# A nanobody against a biotin/lipoyl attachment domain

The starting design was a nanobody modelled against a bacterial biotin/lipoyl attachment domain-containing protein. All structures and shifts in binding described here were computed, not observed in experiments.

Target: MAQFTVVLPQYGMGMQDGEIVKWLKGPGDKVEEGENLVEVEAAKTTVEVPSPVSGTLLQIVAQEGETVDVRAPIAVIETG

Starting nanobody, numbered sequentially along its chain: EVQLVESGGGVVQPGGSLRLSCAASGFTFSIYDMYWYRQAAGIERELIASISDSGRAHYVDSVKGRFTISRDNSENTMYLQMNSLRAEDTGLYYCTADDARNLDAPYIQLAYWGQGTLVTVSS

The two are predicted to dock like this:
């Protein structure tokens, strides 16, 4: 089984960080590729971060209300 | 070839301290994000801390205030200072790395796992 560390990607030029607004999935939930995991607010715009893979959400790393940098880990997903 | 070698583990009493090292080679250390994971017997590895190529650190709640991640780019080495250790911190500690230049990547796949360094917290 492989573990994938989901990170906060840069959605727009100049974006440096985002705030975790709401987790849409919890640890133990099965997720499909493209399924939204979390709502993030950056530059007064809310975006939903999709799962990059199908698998099981093992760990929520960044909690609601937390501001995280681009490339910071936010979740761990296990496939396989 | 990429090599990551963990060291510094040992047996300590609750409340004790250890400092772990992760010596890196085979890549340009200064442009990589670095990570500490741990694995207790019978459970999946969990991420506990990360440090960016620029030195910005992130911790999971269970270790905040007790653990400090750091890096020394001149020595190609990352460290984890662990204070106020608890029995629940017992496990194998692993480091890994990811290239920091891909800002729009939504994930990293952690494929390089060494032997780890064992931390045992027991009275």
């Amino acid at each position: 089984m492989a573990q994938f560390t989901v990170v906060l990607p840069q959605y727009g030029m100049g974006m440096q960080d985002g705030e975790i607004v709401k987790w849409l999935k919890g640890p133990g939930d099965k997720v499909e590729e493209g399924e939204n995991l979390v709502e993030v607010e950056a530059a007064k715009t809310t975006v939903e971060v999709p799962s990059p893979v199908s698998g099981t959400l093992l760990q929520i790393v960044a909690q609601e209300g937390e501001t995280v940098d681009v490339r910071a880990p936010i979740a761990v997903i296990e496939t396989g | 070839e990429v090599q990551l070698v963990e060291s510094g583990g040992g047996v300590v009493q609750p409340g004790g301290s250890l400092r772990l090292s992760c010596a890196a080679s085979g890549f340009t250390f200064s442009i990589y994000d670095m990570y500490w994971y741990r694995q207790a017997a019978g459970i999946e590895r969990e991420l506990i801390a990360s440090i960016s190529d620029s030195g910005r650190a992130h911790y999971v709640d269970s270790v905040k205030g007790r653990f400090t991640i750091s890096r020394d780019n001149s020595e190609n080495t990352m460290y984890l200072q662990m204070n106020s250790l608890r029995a629940e911190d017992t496990g194998l500690y692993y480091c890994t790395a990811d290239d920091a230049r891909n800002l729009d990547a939504p994930y990293i796949q952690l494929a390089y796992w060494g032997q780890g360094t064992l931390v045992t917290v027991s009275s």

The nanobody's third binding loop, CDR3, lay along a target strand and the loop after it. Its Ile108, Pro106 and Leu103 formed backbone hydrogen bonds with target Thr5, Val7 and Gln10, respectively. Binder Asp33 and Asp98 made salt bridges with target Arg71, while binder Tyr35, Leu47 and Ser50 gathered around target Pro73. Each mutant was made from, and compared with, the incumbent, the best design so far.

## 1. P106F

P106F was predicted to be tolerated but no better, so the incumbent stayed. The CDR3 phenylalanine kept the backbone bond to target Val7 and traded target Pro52 for Pro9, Tyr11 and Pro50, apparently an even exchange.

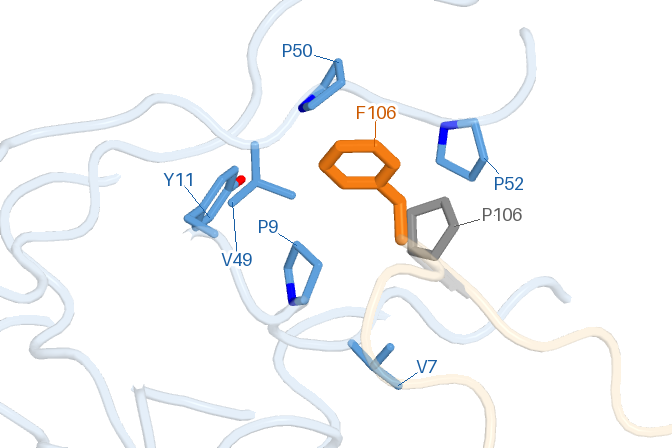
P106F, with the old side chain gray, the new one orange, and target residues including Val7, Pro9, Tyr11, Pro50 and Pro52 blue. The close-ups each come from a single predicted structure, whose polar contacts are dashed; the description keeps to bonds found in a majority of the models.

## 2. H58F+A100W+P106M

With H58F+A100W+P106M, the modelled interface deteriorated, and no reliable binding geometry emerged. Binder Ala100 had made a backbone hydrogen bond with target Arg71. Tryptophan may have crowded that spot, though its effect was not isolated.

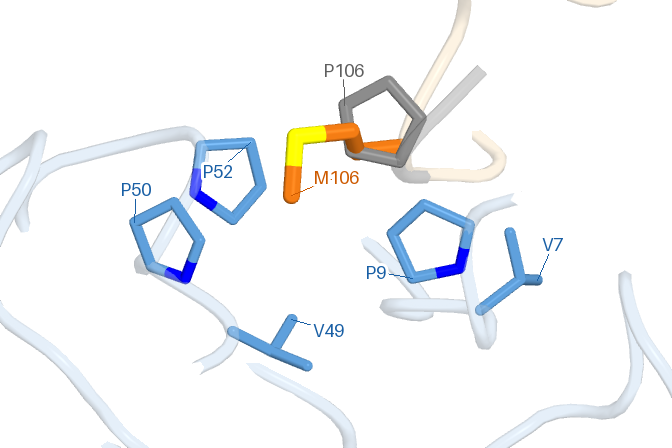
P106M beside target Val7, Pro50 and Pro52.

## 3. N102D+L103W+Y107N

N102D+L103W+Y107N was predicted to be severely damaging, and the nanobody could not be placed with confidence. In CDR3, Asn102 and Leu103 had engaged target Arg71, and Tyr107 had rested on target Phe4 and Pro52. Small, polar asparagine probably suited that nonpolar patch poorly.

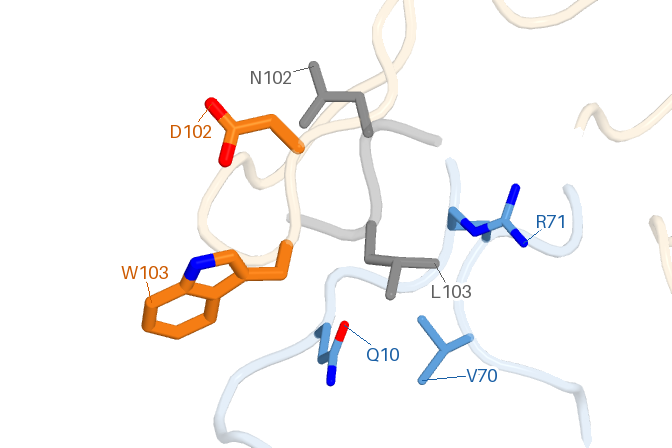
L103W and N102D with target Gln10, Val70 and Arg71.

## 4. A100D+L103Q+I108K

The modelled interface deteriorated under A100D+L103Q+I108K, leaving the arrangement uncertain. Three nonpolar CDR3 side chains became polar or charged, which may have sacrificed the packing of Leu103 on target Gln10 and Arg71, and of Ile108 on target Thr5.

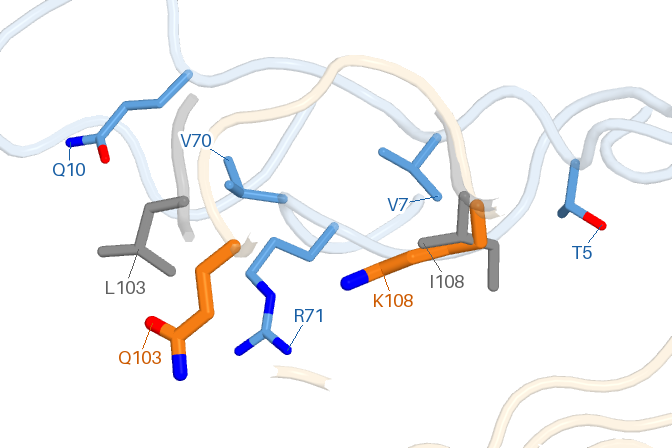
I108K and L103Q with target Thr5, Gln10 and Arg71.

## 5. P106M

P106M alone was predicted to be advantageous and became the incumbent. Methionine preserved the backbone bond to target Val7 and the contact with Pro52 while also reaching Pro50. Its flexible, nonpolar chain probably helped by spanning both prolines, which phenylalanine had not done. This implicated H58F, A100W or both in mutant 2.

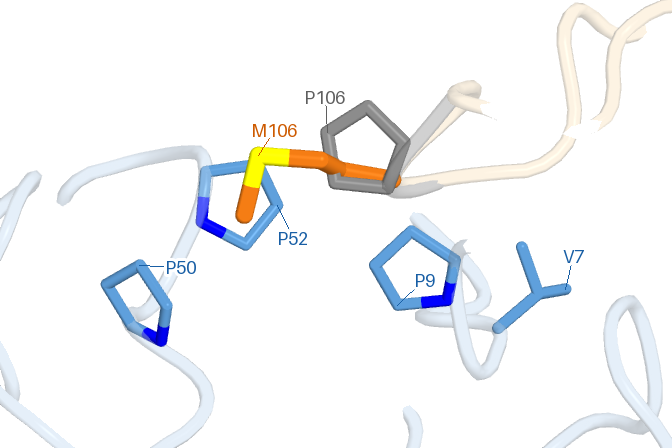
P106M with target Val7, Pro9, Pro50 and Pro52.

## 6. D33L+Y35Q+N102Q

D33L+Y35Q+N102Q made the modelled interface deteriorate sharply, with no dependable placement. CDR1 gave up both the charge that had paired with target Arg71 and the ring that had lain against target Pro73. Either loss could have mattered.

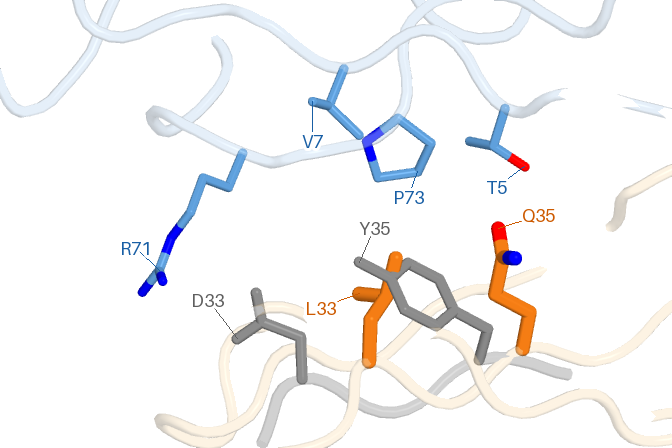
Y35Q and D33L near target Arg71 and Pro73.

## 7. I31D+H58Q+A111P

With I31D+H58Q+A111P, the modelled interface improved, and all three changes were carried forward. In CDR2, His58 had leaned on target Ala72, whereas glutamine hydrogen-bonded to the backbone of target Pro73. That bond was a plausible contributor, although binder positions 31 and 111, without lasting target contacts, may have acted through loop shape.

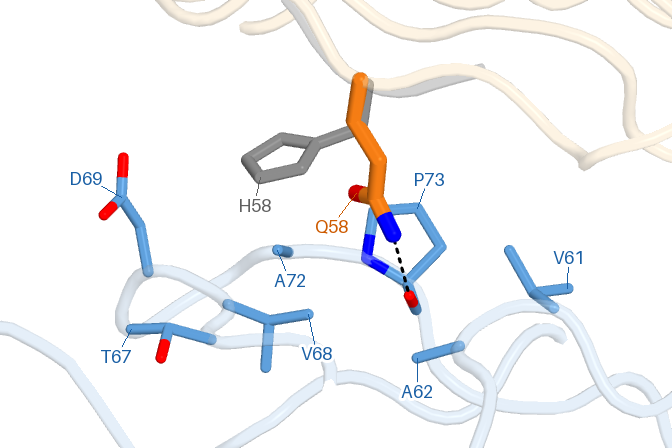
H58Q among target Val68, Ala72 and Pro73.

## 8. D33S+D99E+L103F

D33S+D99E+L103F was predicted to be strongly damaging. Binder Ser33 lost the salt bridge to target Arg71, while Glu99 retained a backbone bond to that arginine. Binder Phe103 still touched Arg71 but lost both packing and hydrogen bonding with target Gln10. Two anchors thus seemed to weaken together.

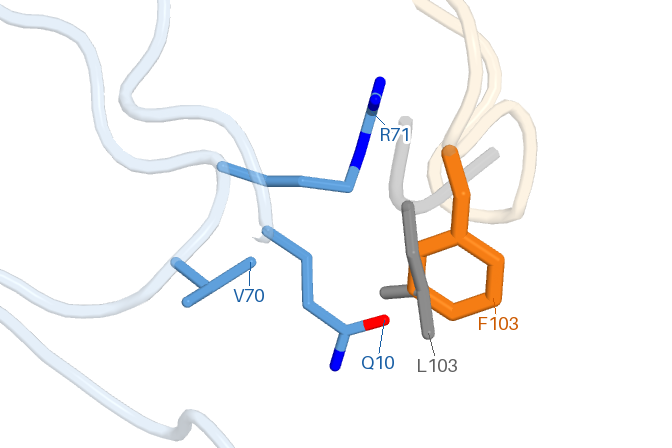
L103F beside target Gln10, Val70 and Arg71.

## 9. N102D+D104S+L110F

The modelled interface improved greatly with N102D+D104S+L110F, which became the incumbent. The contacts did not explain so large a gain. Binder position 102 lost its backbone bond to target Arg71, position 104 still only grazed target Pro9, and position 110 had no persistent contact, although Leu103 gained packing on target Val70. Moving a negative charge toward the arginine may have helped.

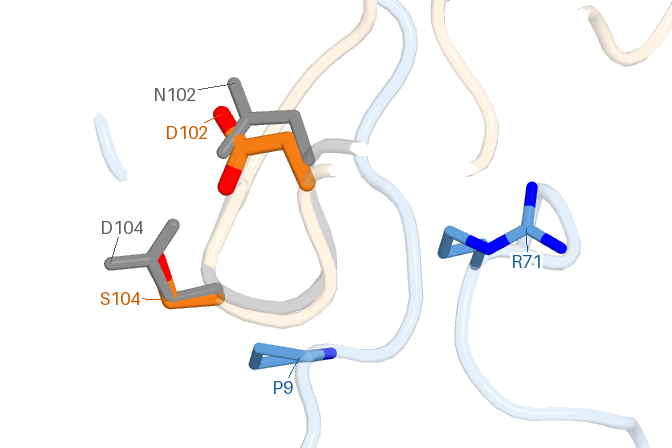
N102D and D104S with target Pro9 and Arg71.

## 10. D33Y+S104L+Y107K

D33Y+S104L+Y107K was predicted to be damaging. Binder Tyr33 replaced a salt bridge with packing on target Arg71 and Ala72, while Lys107 kept target Phe4 and Pro52 and added Val53. The arginine's partners shifted: binder Asp53 and Ala100 lost their bonds, and Asp98, Asp99 and Asp102 gained them, apparently without compensating.

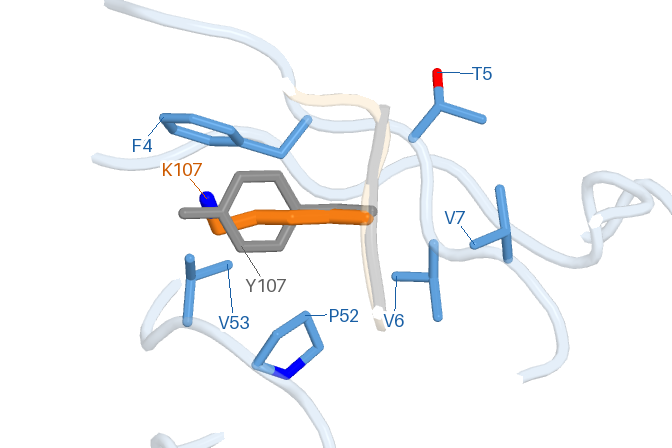
Y107K with target Phe4, Pro52 and Val53.

## 11. Q58W+A105Y+Y107L

Under Q58W+A105Y+Y107L, the modelled interface deteriorated severely, and no trustworthy complex formed. Large rings replaced binder Gln58, which had bonded to target Pro73, and Ala105, which had skimmed target Val7 and Pro9. Crowding or loss of the binder's Tyr107 ring may have been responsible.

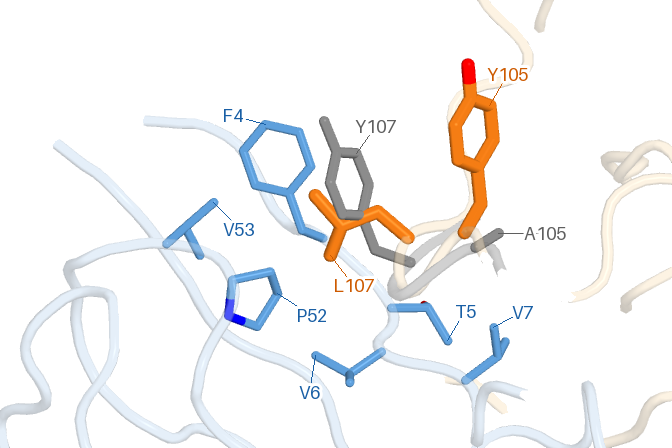
Y107L and A105Y near target Phe4, Val7 and Pro52.

## 12. D53Q

D53Q was predicted to be tolerated and left the incumbent in place. This CDR2 position lost its salt bridge to target Arg71 and found no steady replacement, suggesting that the arginine's remaining partners sufficed.

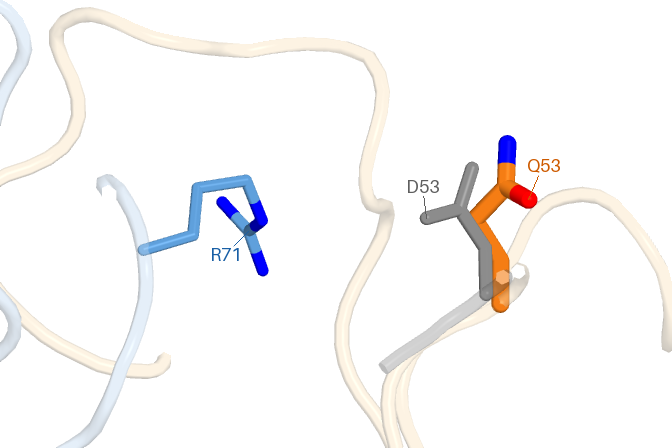
D53Q and target Arg71.

## 13. D102G+S104D+A105T

D102G+S104D+A105T was predicted to be highly damaging. These CDR3 positions had only marginal contacts, but binder Leu103 lost target Val70. The negative charge returned from position 102 to 104, reversing the shift in mutant 9, so charge placement or loop shape may have mattered.

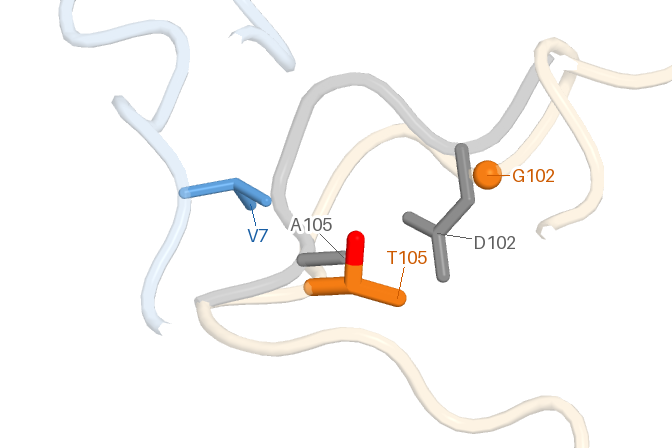
A105T and D102G with target Val7.

## 14. D99Q+S104L+I108S

The modelled interface deteriorated steeply with D99Q+S104L+I108S, and the binding mode became unclear. Binder Asp99 and Ser104 had only brushed the target, but Ile108 had packed against target Thr5. Serine could still offer a backbone bond, but probably too little nonpolar surface.

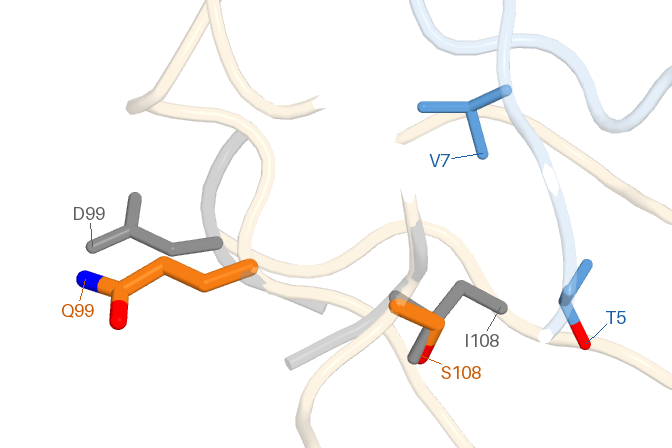
I108S and D99Q with target Thr5 and Val7.

## 15. D53E+Q58Y+I108V

D53E+Q58Y+I108V left the modelled interface about level and was not adopted. Binder Glu53 kept the salt bridge to target Arg71, and Val108, branched like isoleucine, kept both contacts with target Thr5. Binder Tyr58 moved its hydrogen bond to the backbone of target Asp69 and covered Val68, Ala72 and Pro73, yet the mutant gained nothing overall.

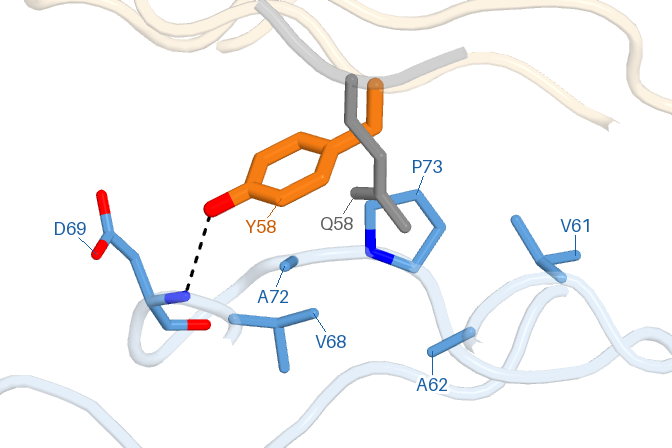
Q58Y among target Val68, Asp69, Ala72 and Pro73.

## 16. R56Y+L103H+S104E

R56Y+L103H+S104E was predicted to be damaging. In CDR2, position 56 exchanged its salt bridge with target Asp69 for a hydrogen bond to the backbone of target Thr67. Binder His103 held target Gln10 and Arg71 but lost Val70, a nonpolar neighbour perhaps better matched by leucine.

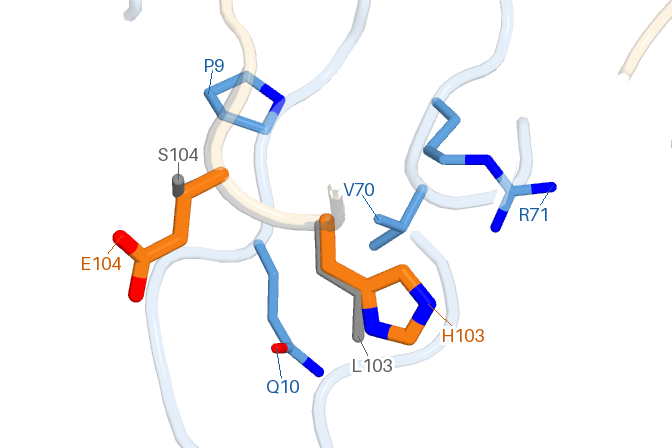
L103H and S104E with target Pro9, Gln10, Val70 and Arg71.

## 17. R56E+A100L+A105Q

With R56E+A100L+A105Q, the modelled interface deteriorated greatly. Binder Glu56 faced target Asp69, presumably turning attraction into repulsion. Target Arg71 also lost its salt bridges with binder Asp33 and Asp53 and its backbone bond with position 100. New bonds from binder Asp98 and Gln105 seemed insufficient in return.

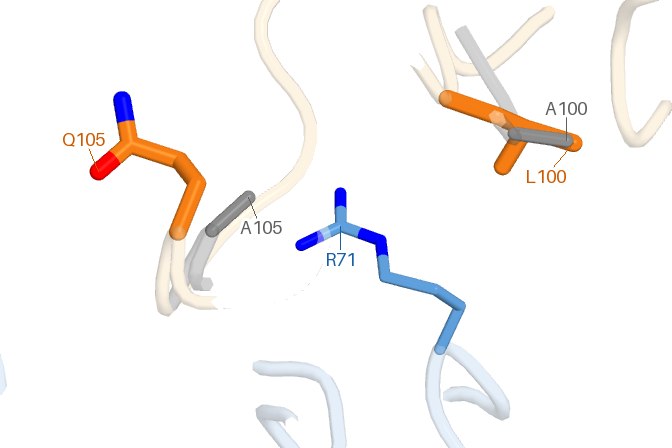
A105Q and A100L beside target Arg71.

## 18. Y35W

Y35W alone was predicted to be severely damaging. The CDR1 tryptophan kept contact with target Pro73 and added Thr5 and Val7, so lost contacts were no explanation. The larger ring may have fitted poorly between the target's strand and loop.

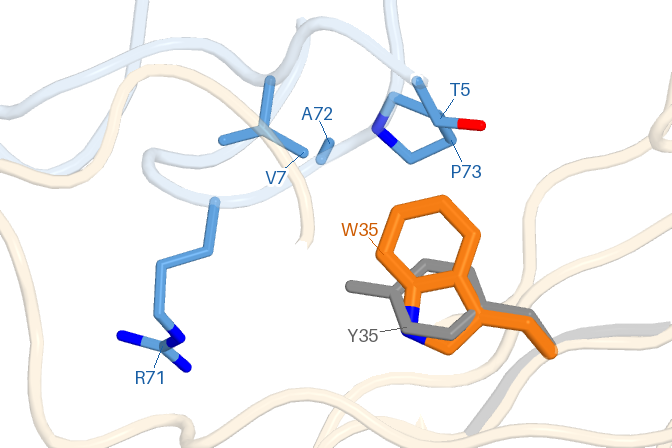
Y35W with target Thr5, Val7 and Pro73.

## What the predictions favored

The best design was mutant 9, carrying I31D+H58Q+N102D+D104S+P106M+L110F+A111P. Its interface was confidently modelled and greatly improved over the start.

Final nanobody: EVQLVESGGGVVQPGGSLRLSCAASGFTFSDYDMYWYRQAAGIERELIASISDSGRAQYVDSVKGRFTISRDNSENTMYLQMNSLRAEDTGLYYCTADDARDLSAMYIQFPYWGQGTLVTVSS

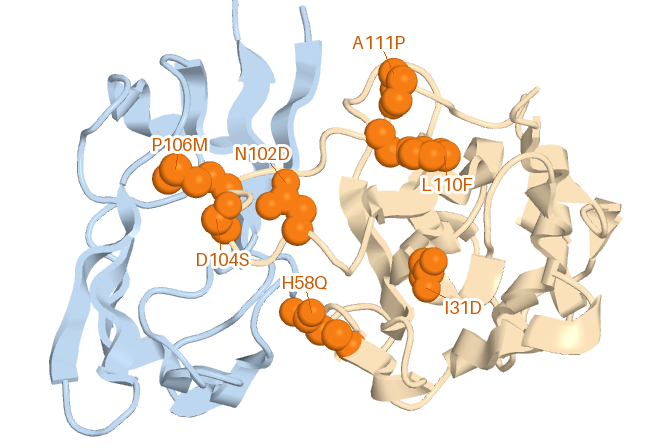
The final complex, with the target pale blue, the binder pale orange and the changed side chains as orange spheres.

The predictions favored a CDR3 that paired its backbone with target Thr5, Val7 and Gln10 and covered the nearby surface with Leu103, Met106, Tyr107 and a branched nonpolar residue at 108. Of the adopted changes, only P106M was shown to help alone. Acidic 102, Ser104 and Phe110 were favored as a group, as were Asp31, Gln58 and Pro111.

They also favored complementary charges, with binder Asp33 facing target Arg71 and binder Arg56 facing target Asp69, although both were only changed alongside other positions. The binder's charge at 53 appeared dispensable.

The clearest change to avoid was enlarging binder Tyr35, beside target Pro73, to tryptophan. Combined changes also argued, less directly, against larger residues at binder positions 100 and 105, polar or aromatic replacements for Leu103, polar residues at 108, and an acid at 56.